Biochemist: Our target is FK506-binding protein 1A from Neurospora crassa: TIPQLDGLQIEVQQEGQGTRETRRGDNVDVHYKGVLTSGKKFDASYDRGEPLNFTVGQGQVIKGWDEGLLGMKIGEKRKLTIAPHLAYGNRAVGGIIPANSTLIFETELVGIKGVQKGE

The starting design is an antibody Fv: VH: QVQLVQSGAEVKKPGASVKVSCKAFGYSRLVSYMHWVRQAPGQGLEWVGWIDIIDGDTNYAQKFQGRVTMTRDTSISTAYMELSRLRSDDTAVYYCARMDYNFLMFIIGAYWGQGTMVTVSS VL: DIQMTQSPSSVSASVGDRVTIACRASQSISENVNWYQQRPGKAPQLLIYAASNLQSGVPSRFSGSGSGTDFTLTINSLQPEDFATYYCQQDYSLPFTFGGGTKLEIK

Predicted starting complex, target first:
């Protein structure tokens, strides 16, 4: 199920496998690439050689991720376009992300702890 | 924990160049940027620039543009700052500093080298 | 470039006192202020990031506040080890810039 939230646009770019969908409280591994609307990359998990691990829905990531990564199946890829109020708002990230930036993420759900691919 | 160890003190003549190294030891989760900050004797802190350790992109304060070059060698976990065409007012302690950030871009660790004194005198 | 103006340039205080150090930015910088402590002969150490967040391992007597252009660092119940110079620093836009420093002297 694709969440509907003002300021969050979700485009499924590749369907995942199985029937188990992410929900709040899941510990997940996510690969991503983040760019500004200019196309400038500000971060990518691929550059570090490992996915980001976090618990969904607990504020460990920006609000647009906590909402936009719900309902994903393992292997699914989503493009998230996230307005500032669901990202960093009027806070700049020093020389990297200007204040009031819309962020674009290409994301891939690599795994859910305790869930096998295809479940 | 992360420890940064810098190369030893340097004495240089005006017009020369200096290259200061900064080697990282220990565990690190998210390392993107090595900063260089200098401090002239009895003075405040001055940002020189930074290097993105992963992709090598740099940004330098305008004052140093054209005279400073920052590089890194990821195989030995070492960053470098080279300052050319030295003059007496470049005399300072040069620090490397690394800030580790989480995905929310909050600082989760801040590590400074011990400093490298560079003295420029004729 | 964004100028960071610190005041006072120095302050004398007794153990147990409350000390407040001010920092003003030349333009609005949201909460993008970091505070550092530098003891004589040592590298700076981060105390506060994003205006008000205490770095791990920093005593709770330190606190920060502010948003926009006006920021403060407060030390409640000053201790002898707090003798140092304190710097604010903006990380809102490049080049990053520091305030001129506040030397805290123990009476």
């Amino acid at each position: 199920t694709i969440p509907q939230l003002d300021g969050l646009q979700i485009e499924v770019q590749q369907e995942g496998q199985g029937t188990r969908e992410t929900r709040r409280g899941d510990n997940v591994d996510v690969h991503y690439k983040g760019v500004l609307t200019s196309g400038k990359k500000f971060d990518a998990s691929y550059d570090r050689g490992e996915p980001l691990n976090f618990t969904v829905g607990q504020g460990q990531v920006i609000k647009g991720w906590d909402e936009g990564l719900l309902g994903m199946k393992i292997g699914e890829k989503r493009k998230l376009t996230i307005a500032p109020h669901l990202a960093y708002g009027n806070r700049a990230v020093g020389g990297i992300i200007p204040a009031n930036s819309t962020l674009i993420f290409e994301t891939e759900l690599v795994g859910i702890k305790g869930v096998q691919k295809g479940e | 924990q992360v420890q940064l160890v810098q190369s030893g003190a340097e004495v240089k003549k005006p017009g020369a160049s200096v290259k200061v190294s900064c080697k990282a030891f220990g565990y690190s989760r998210l390392v993107s940027y090595m900063h260089w900050v200098r401090q002239a004797p009895g003075q405040g802190l001055e940002w020189v620039g930074w290097i993105d350790i992963i992709d090598g992109d740099t940004n330098y304060a305008q004052k140093f543009q054209g005279r400073v070059t920052m590089t890194r060698d990821t195989s030995i976990s070492t960053a470098y700052m080279e300052l050319s065409r030295l003059r007496s007012d470049d005399t300072a302690v040069y620090y490397c500093a690394r800030m580790d950030y989480n995905f929310l871009m909050f600082i989760i660790g801040a590590y400074w080298g011990q400093g490298t004194m560079v003295t420029v005198s004729s | 470039d964004i100028q960071m103006t610190q005041s006072p340039s120095s302050v004398s205080a007794s153990v147990g006192d409350r000390v407040t150090i001010a920092c003003r930015a030349s333009q609005s910088i949201s909460e993008n202020v970091n505070w550092y402590q530098q003891r004589p002969g040592k590298a700076p150490q981060l105390l506060i990031y994003a205006a008000s967040n205490l770095q791990s391992g920093v005593p709770s007597r330190f606190s920060g506040s502010g948003s926009g252009t006006d920021f403060t660092l407060t030390i409640n119940s000053l201790q002898p080890e707090d003798f140092a110079t304190y710097y604010c620093q903006q990380d809102y836009s490049l080049p990053f810039t520091f305030g001129g420093g506040t030397k805290l002297e123990i009476k």

How does it sit?

Structural biologist: Heavy F103, in CDR-H3, occupies a hydrophobic pocket lined by target Y32, L52, V61, W65 and F105. The light chain, heavy Y33 and heavy W50 meet the target's A92–A99 loop. Numbering is sequential along each chain, and residues not marked heavy or light are the target's. All structures and outcomes here are computed, not measured.

Biochemist: Is this binder improved by heavy I54->N/F103->W/M105->I?

Structural biologist: It appears not; predicted binding barely changes. Heavy W103 stays in the pocket and hydrogen-bonds to target Y32, but heavy N54 lets go of D47 and R48. Heavy I105 keeps Y88 and trades V93 for R91. Gains and losses may cancel.

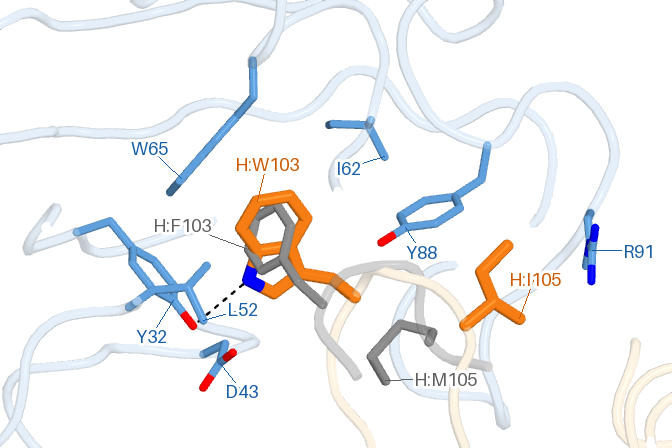
Heavy F103->W/M105->I near target Y32, W65, Y88 and R91, with old side chains gray, new ones orange and target residues blue. The close-ups each come from a single predicted structure, whose polar contacts are dashed; the text counts only contacts that most of the models share.

Biochemist: Would you expect heavy L104->W to loosen the binder's hold?

Structural biologist: No, the predicted hold is about the same. Tryptophan keeps leucine's contacts with Q60 and V61, adds G59, and hydrogen-bonds to the Q60 backbone. However, the bond to R91 goes and neighboring side chains lose packing, so the bulk seems merely tolerated.

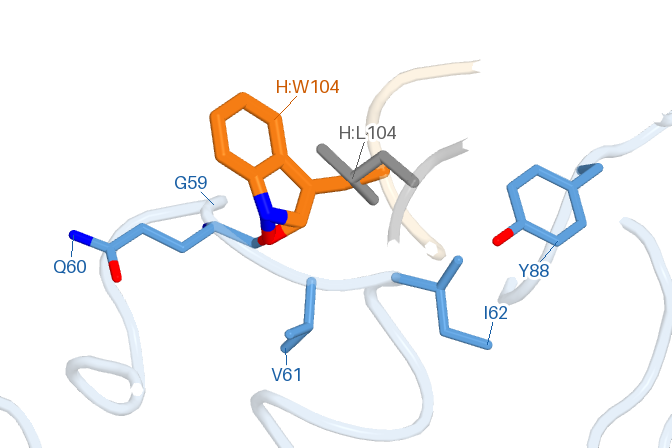
Heavy L104->W beside target G59, Q60 and V61.

Biochemist: What happens if we go with light N32->K?

Structural biologist: Predicted binding gets much weaker. The asparagine rests against A92 and hydrogen-bonds to its backbone, whereas the mutant cannot be placed reliably. A long, positive side chain probably suits this close approach poorly.

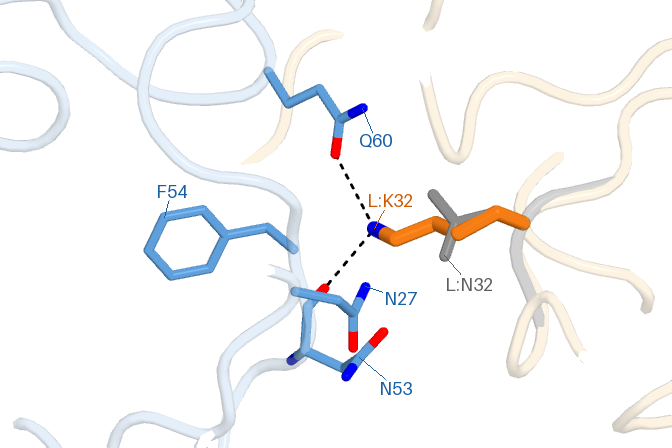
Light N32->K, with the old binder laid onto the new pose, near target N27, N53, F54 and Q60.

Biochemist: What consequence does heavy Y33->R with light D91->Q/Y92->M have?

Structural biologist: Essentially none for predicted binding. Heavy R33 keeps I96 and hydrogen-bonds to the G95 backbone, but approaches the similarly charged K40. Light Q91 loses the backbone bond with G94, and light M92 retains A99 but not A92. The starting design remains the current lead.

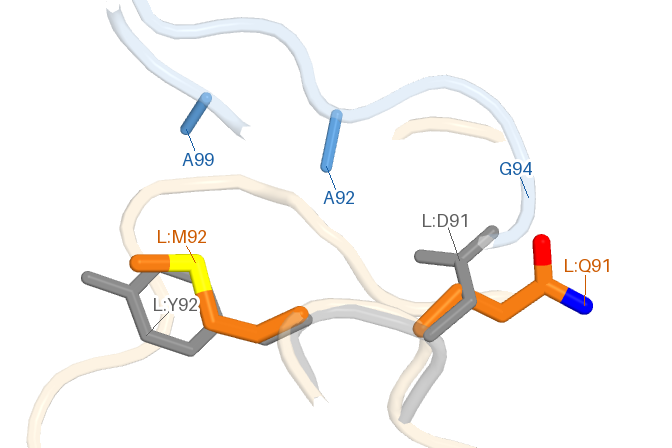
Light D91->Q/Y92->M, with the old binder overlaid on the new pose, near target A92, G94 and A99.

Biochemist: How would you describe the impact of heavy S28->T/R29->K?

Structural biologist: Positive, by the prediction, making this the current lead. Neither old residue has a steady target contact; afterward, heavy T28 still has none and heavy K29 only grazes R48. The contacts don't explain the gain.

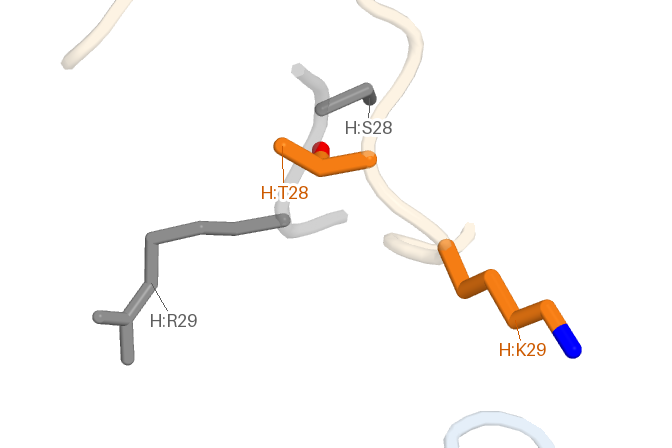
Heavy S28->T/R29->K, with the old binder overlaid on the new pose and no target residue close enough to draw.

Biochemist: What is the expected affinity change for heavy M105->F with light Y92->R?

Structural biologist: A large decrease. In the current lead, heavy M105 lies against Y88 and V93, its backbone bonding to R91, while light Y92 covers A92 and A99. The mutant has no dependable pose. Either the rigid ring or the new charge could be disruptive.

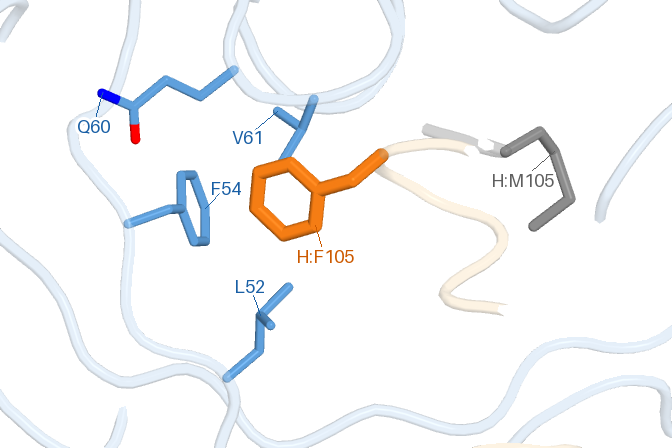
Heavy M105->F, with the old binder overlaid on the new pose, near target L52, F54, Q60 and V61.

Biochemist: Is the binder improved by heavy Y33->M?

Structural biologist: It appears so in the prediction, and this becomes the current lead. Methionine touches I96 as tyrosine does, and heavy L30 picks up contact with R48. A flexible, nonpolar side chain may settle comfortably against isoleucine in this pose, though the contacts reveal little difference.

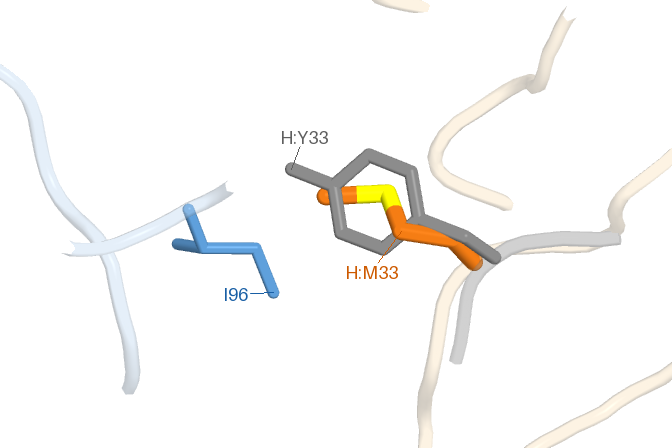
Heavy Y33->M beside target I96.

Biochemist: Would you expect heavy D57->Q/L104->W/M105->L to loosen the hold?

Structural biologist: Yes, the predicted hold loosens greatly. Beforehand, heavy D57 forms a salt bridge with K40, heavy L104 meets Q60 and V61, and heavy M105 meets Y88 and V93. Afterward, the placement is too uncertain to read. Neutral glutamine cannot keep that bridge, but no single mutation can be blamed.

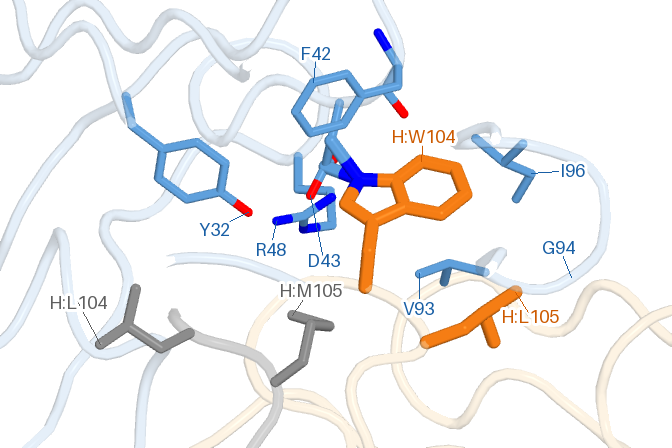
Heavy L104->W/M105->L, with the old binder overlaid on the new pose, near target Y32, F42, V93 and I96.

Biochemist: What happens with heavy A110->E and light N32->D?

Structural biologist: Computed binding gets weaker. Light D32 preserves the A92 contacts and adds a salt bridge with R91, while heavy position 110 stays off the target. Meanwhile, heavy F103 loses I62 and F105, so poorer pocket packing may outweigh the new charge pair.

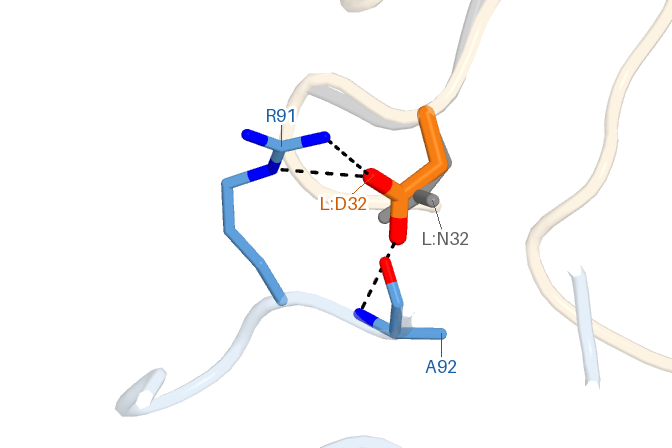
Light N32->D beside target R91 and A92.

Biochemist: What consequence does heavy M105->L have alone?

Structural biologist: Predicted binding becomes weaker. Leucine keeps Y88 and V93 and adds I97, but the backbone bond to R91 disappears. So do heavy D57's bridge to K40 and heavy F103's contact with target Y32. The changed shape may nudge the wider interface out of place.

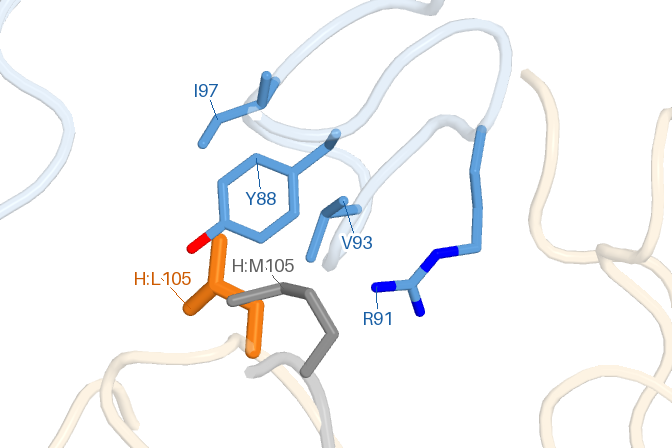
Heavy M105->L among target Y88, R91, V93 and I97.

Biochemist: How would you describe the impact of heavy L30->R?

Structural biologist: Most likely negligible for modelled binding. Leucine leans on R48; arginine instead hydrogen-bonds to target Y32 and forms a salt bridge with D43. Its positive charge also sits near R48, which may offset those gains. The current lead stands.

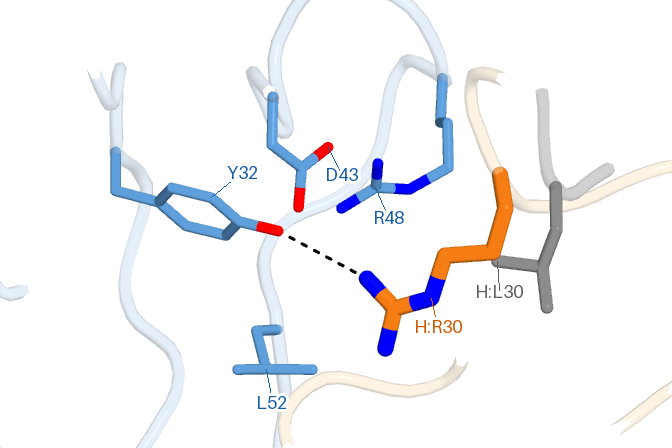
Heavy L30->R near target Y32, D43, R48 and L52.

Biochemist: What is the expected affinity change for heavy M33->Y/D52->S/G109->K?

Structural biologist: An increase, so this becomes the current lead. The restored tyrosine still touches I96, and heavy positions 52 and 109 have no steady contact before or after. The pose shifts, however: heavy K29 gains E50 and a backbone bond to R48, and heavy V31 reaches D43, while heavy L30 leaves R48 and heavy F103 leaves target Y32. The gain may come from this reseating, and cannot be assigned to any one mutation.

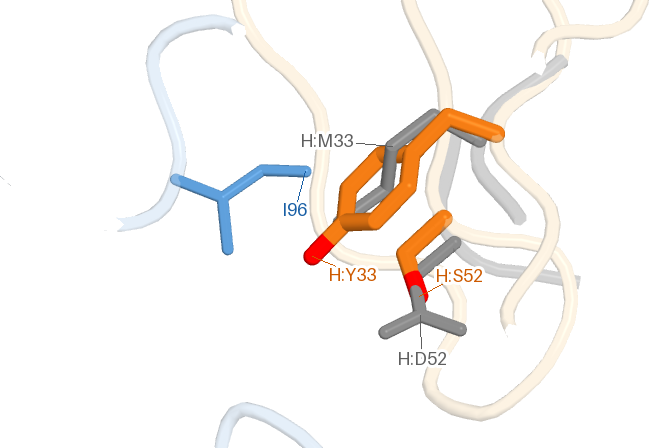
Heavy M33->Y/D52->S with target I96.

Biochemist: Is the binder improved by heavy W50->S/Y101->L/F106->W?

Structural biologist: It appears not; predicted binding worsens sharply. Heavy W50 spans G94, G95 and I96, and little serine loses that contact. Heavy L101 keeps the tyrosine's partners, while heavy W106 retains Y88 but moves from R91 and V93 to V61 and I62. Glycines expose backbone that a flat ring can cover, so losing heavy W50 is a plausible, though unisolated, cause.

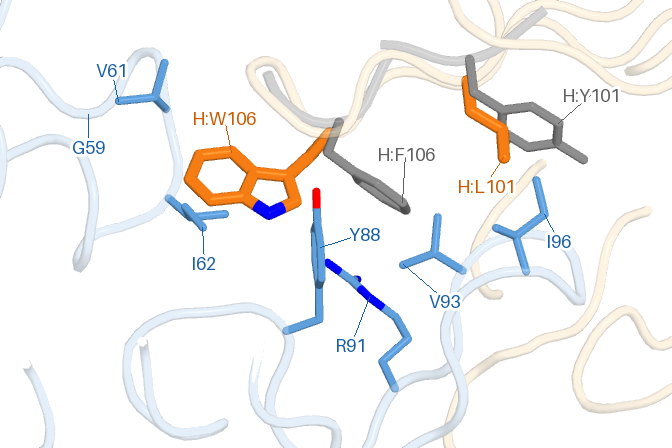
Heavy Y101->L/F106->W near target V61, I62, Y88, V93 and I96.

Biochemist: Would you expect heavy N102->I with light S30->K/Y92->Q to loosen the hold?

Structural biologist: Yes, the modelled hold is far looser. Heavy position 102 goes from brushing L52 and Y88 to resting on R48. Light K30 keeps N90, but light Q92 gives up A99 and only skims N90, R91 and A92. Heavy K29 also loses its R48 bond and E50 salt bridge, suggesting that both chains' grip suffers.

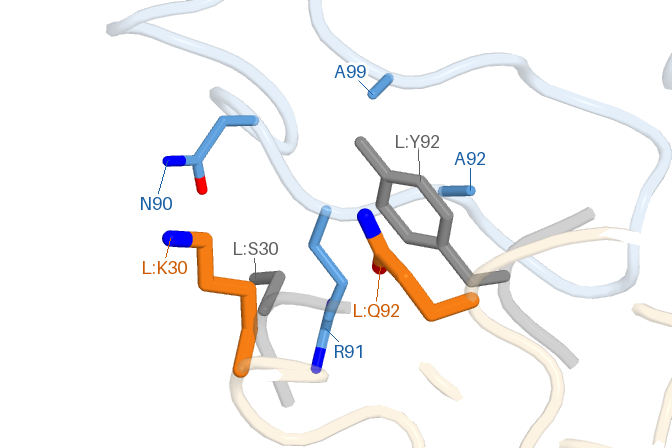
Light S30->K/Y92->Q near target N90, R91, A92 and A99.

Biochemist: Which design is best overall?

Structural biologist: The one carrying heavy S28->T/R29->K/D52->S/G109->K, with heavy position 33 back at tyrosine: VH: QVQLVQSGAEVKKPGASVKVSCKAFGYTKLVSYMHWVRQAPGQGLEWVGWISIIDGDTNYAQKFQGRVTMTRDTSISTAYMELSRLRSDDTAVYYCARMDYNFLMFIIKAYWGQGTMVTVSS VL: DIQMTQSPSSVSASVGDRVTIACRASQSISENVNWYQQRPGKAPQLLIYAASNLQSGVPSRFSGSGSGTDFTLTINSLQPEDFATYYCQQDYSLPFTFGGGTKLEIK

Its predicted binding is far better than the starting design's, with moderate confidence in the interface.

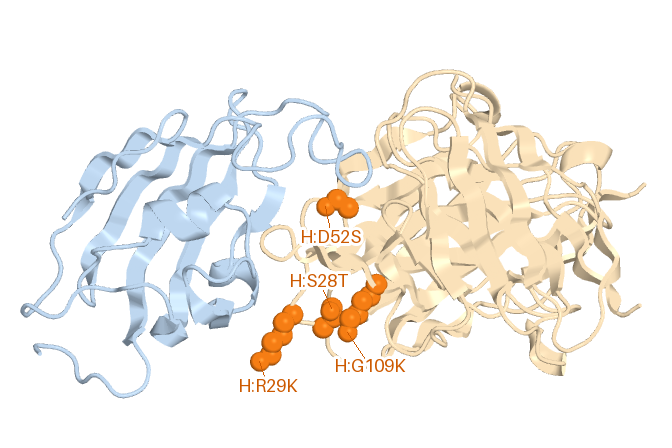
The final complex, with the target pale blue, the binder pale orange and side chains that differ from the start as orange spheres.

Biochemist: So what does this target want from a binder?

Structural biologist: The predictions favor a hydrophobic CDR-H3. In the final pose, heavy L104 fills the pocket around target Y32, V61 and W65, heavy F103 lies between F42 and I96, and heavy M105 meets F54. They also favor aromatic rings along the target's R91–A99 loop, supplied by heavy Y33, heavy W50, heavy Y101, heavy F106, light Y92 and light F96, although methionine also serves at heavy position 33 in the earlier pose.

Around that core, the favored design pairs opposite charges: heavy K29 with E50, heavy D57 with K40, and light E31 with R91. The compact amide of light N32 bonds to the A92 backbone.

The predictions argue against lysine at light position 32 and, at least in the earlier pose, leucine at heavy position 105. Less directly, they discourage replacing heavy W50 or light Y92 with polar, nonaromatic side chains. Extra bulk or another salt bridge need not help, and positions without steady target contact deserve attention, since they may influence how the whole binder sits.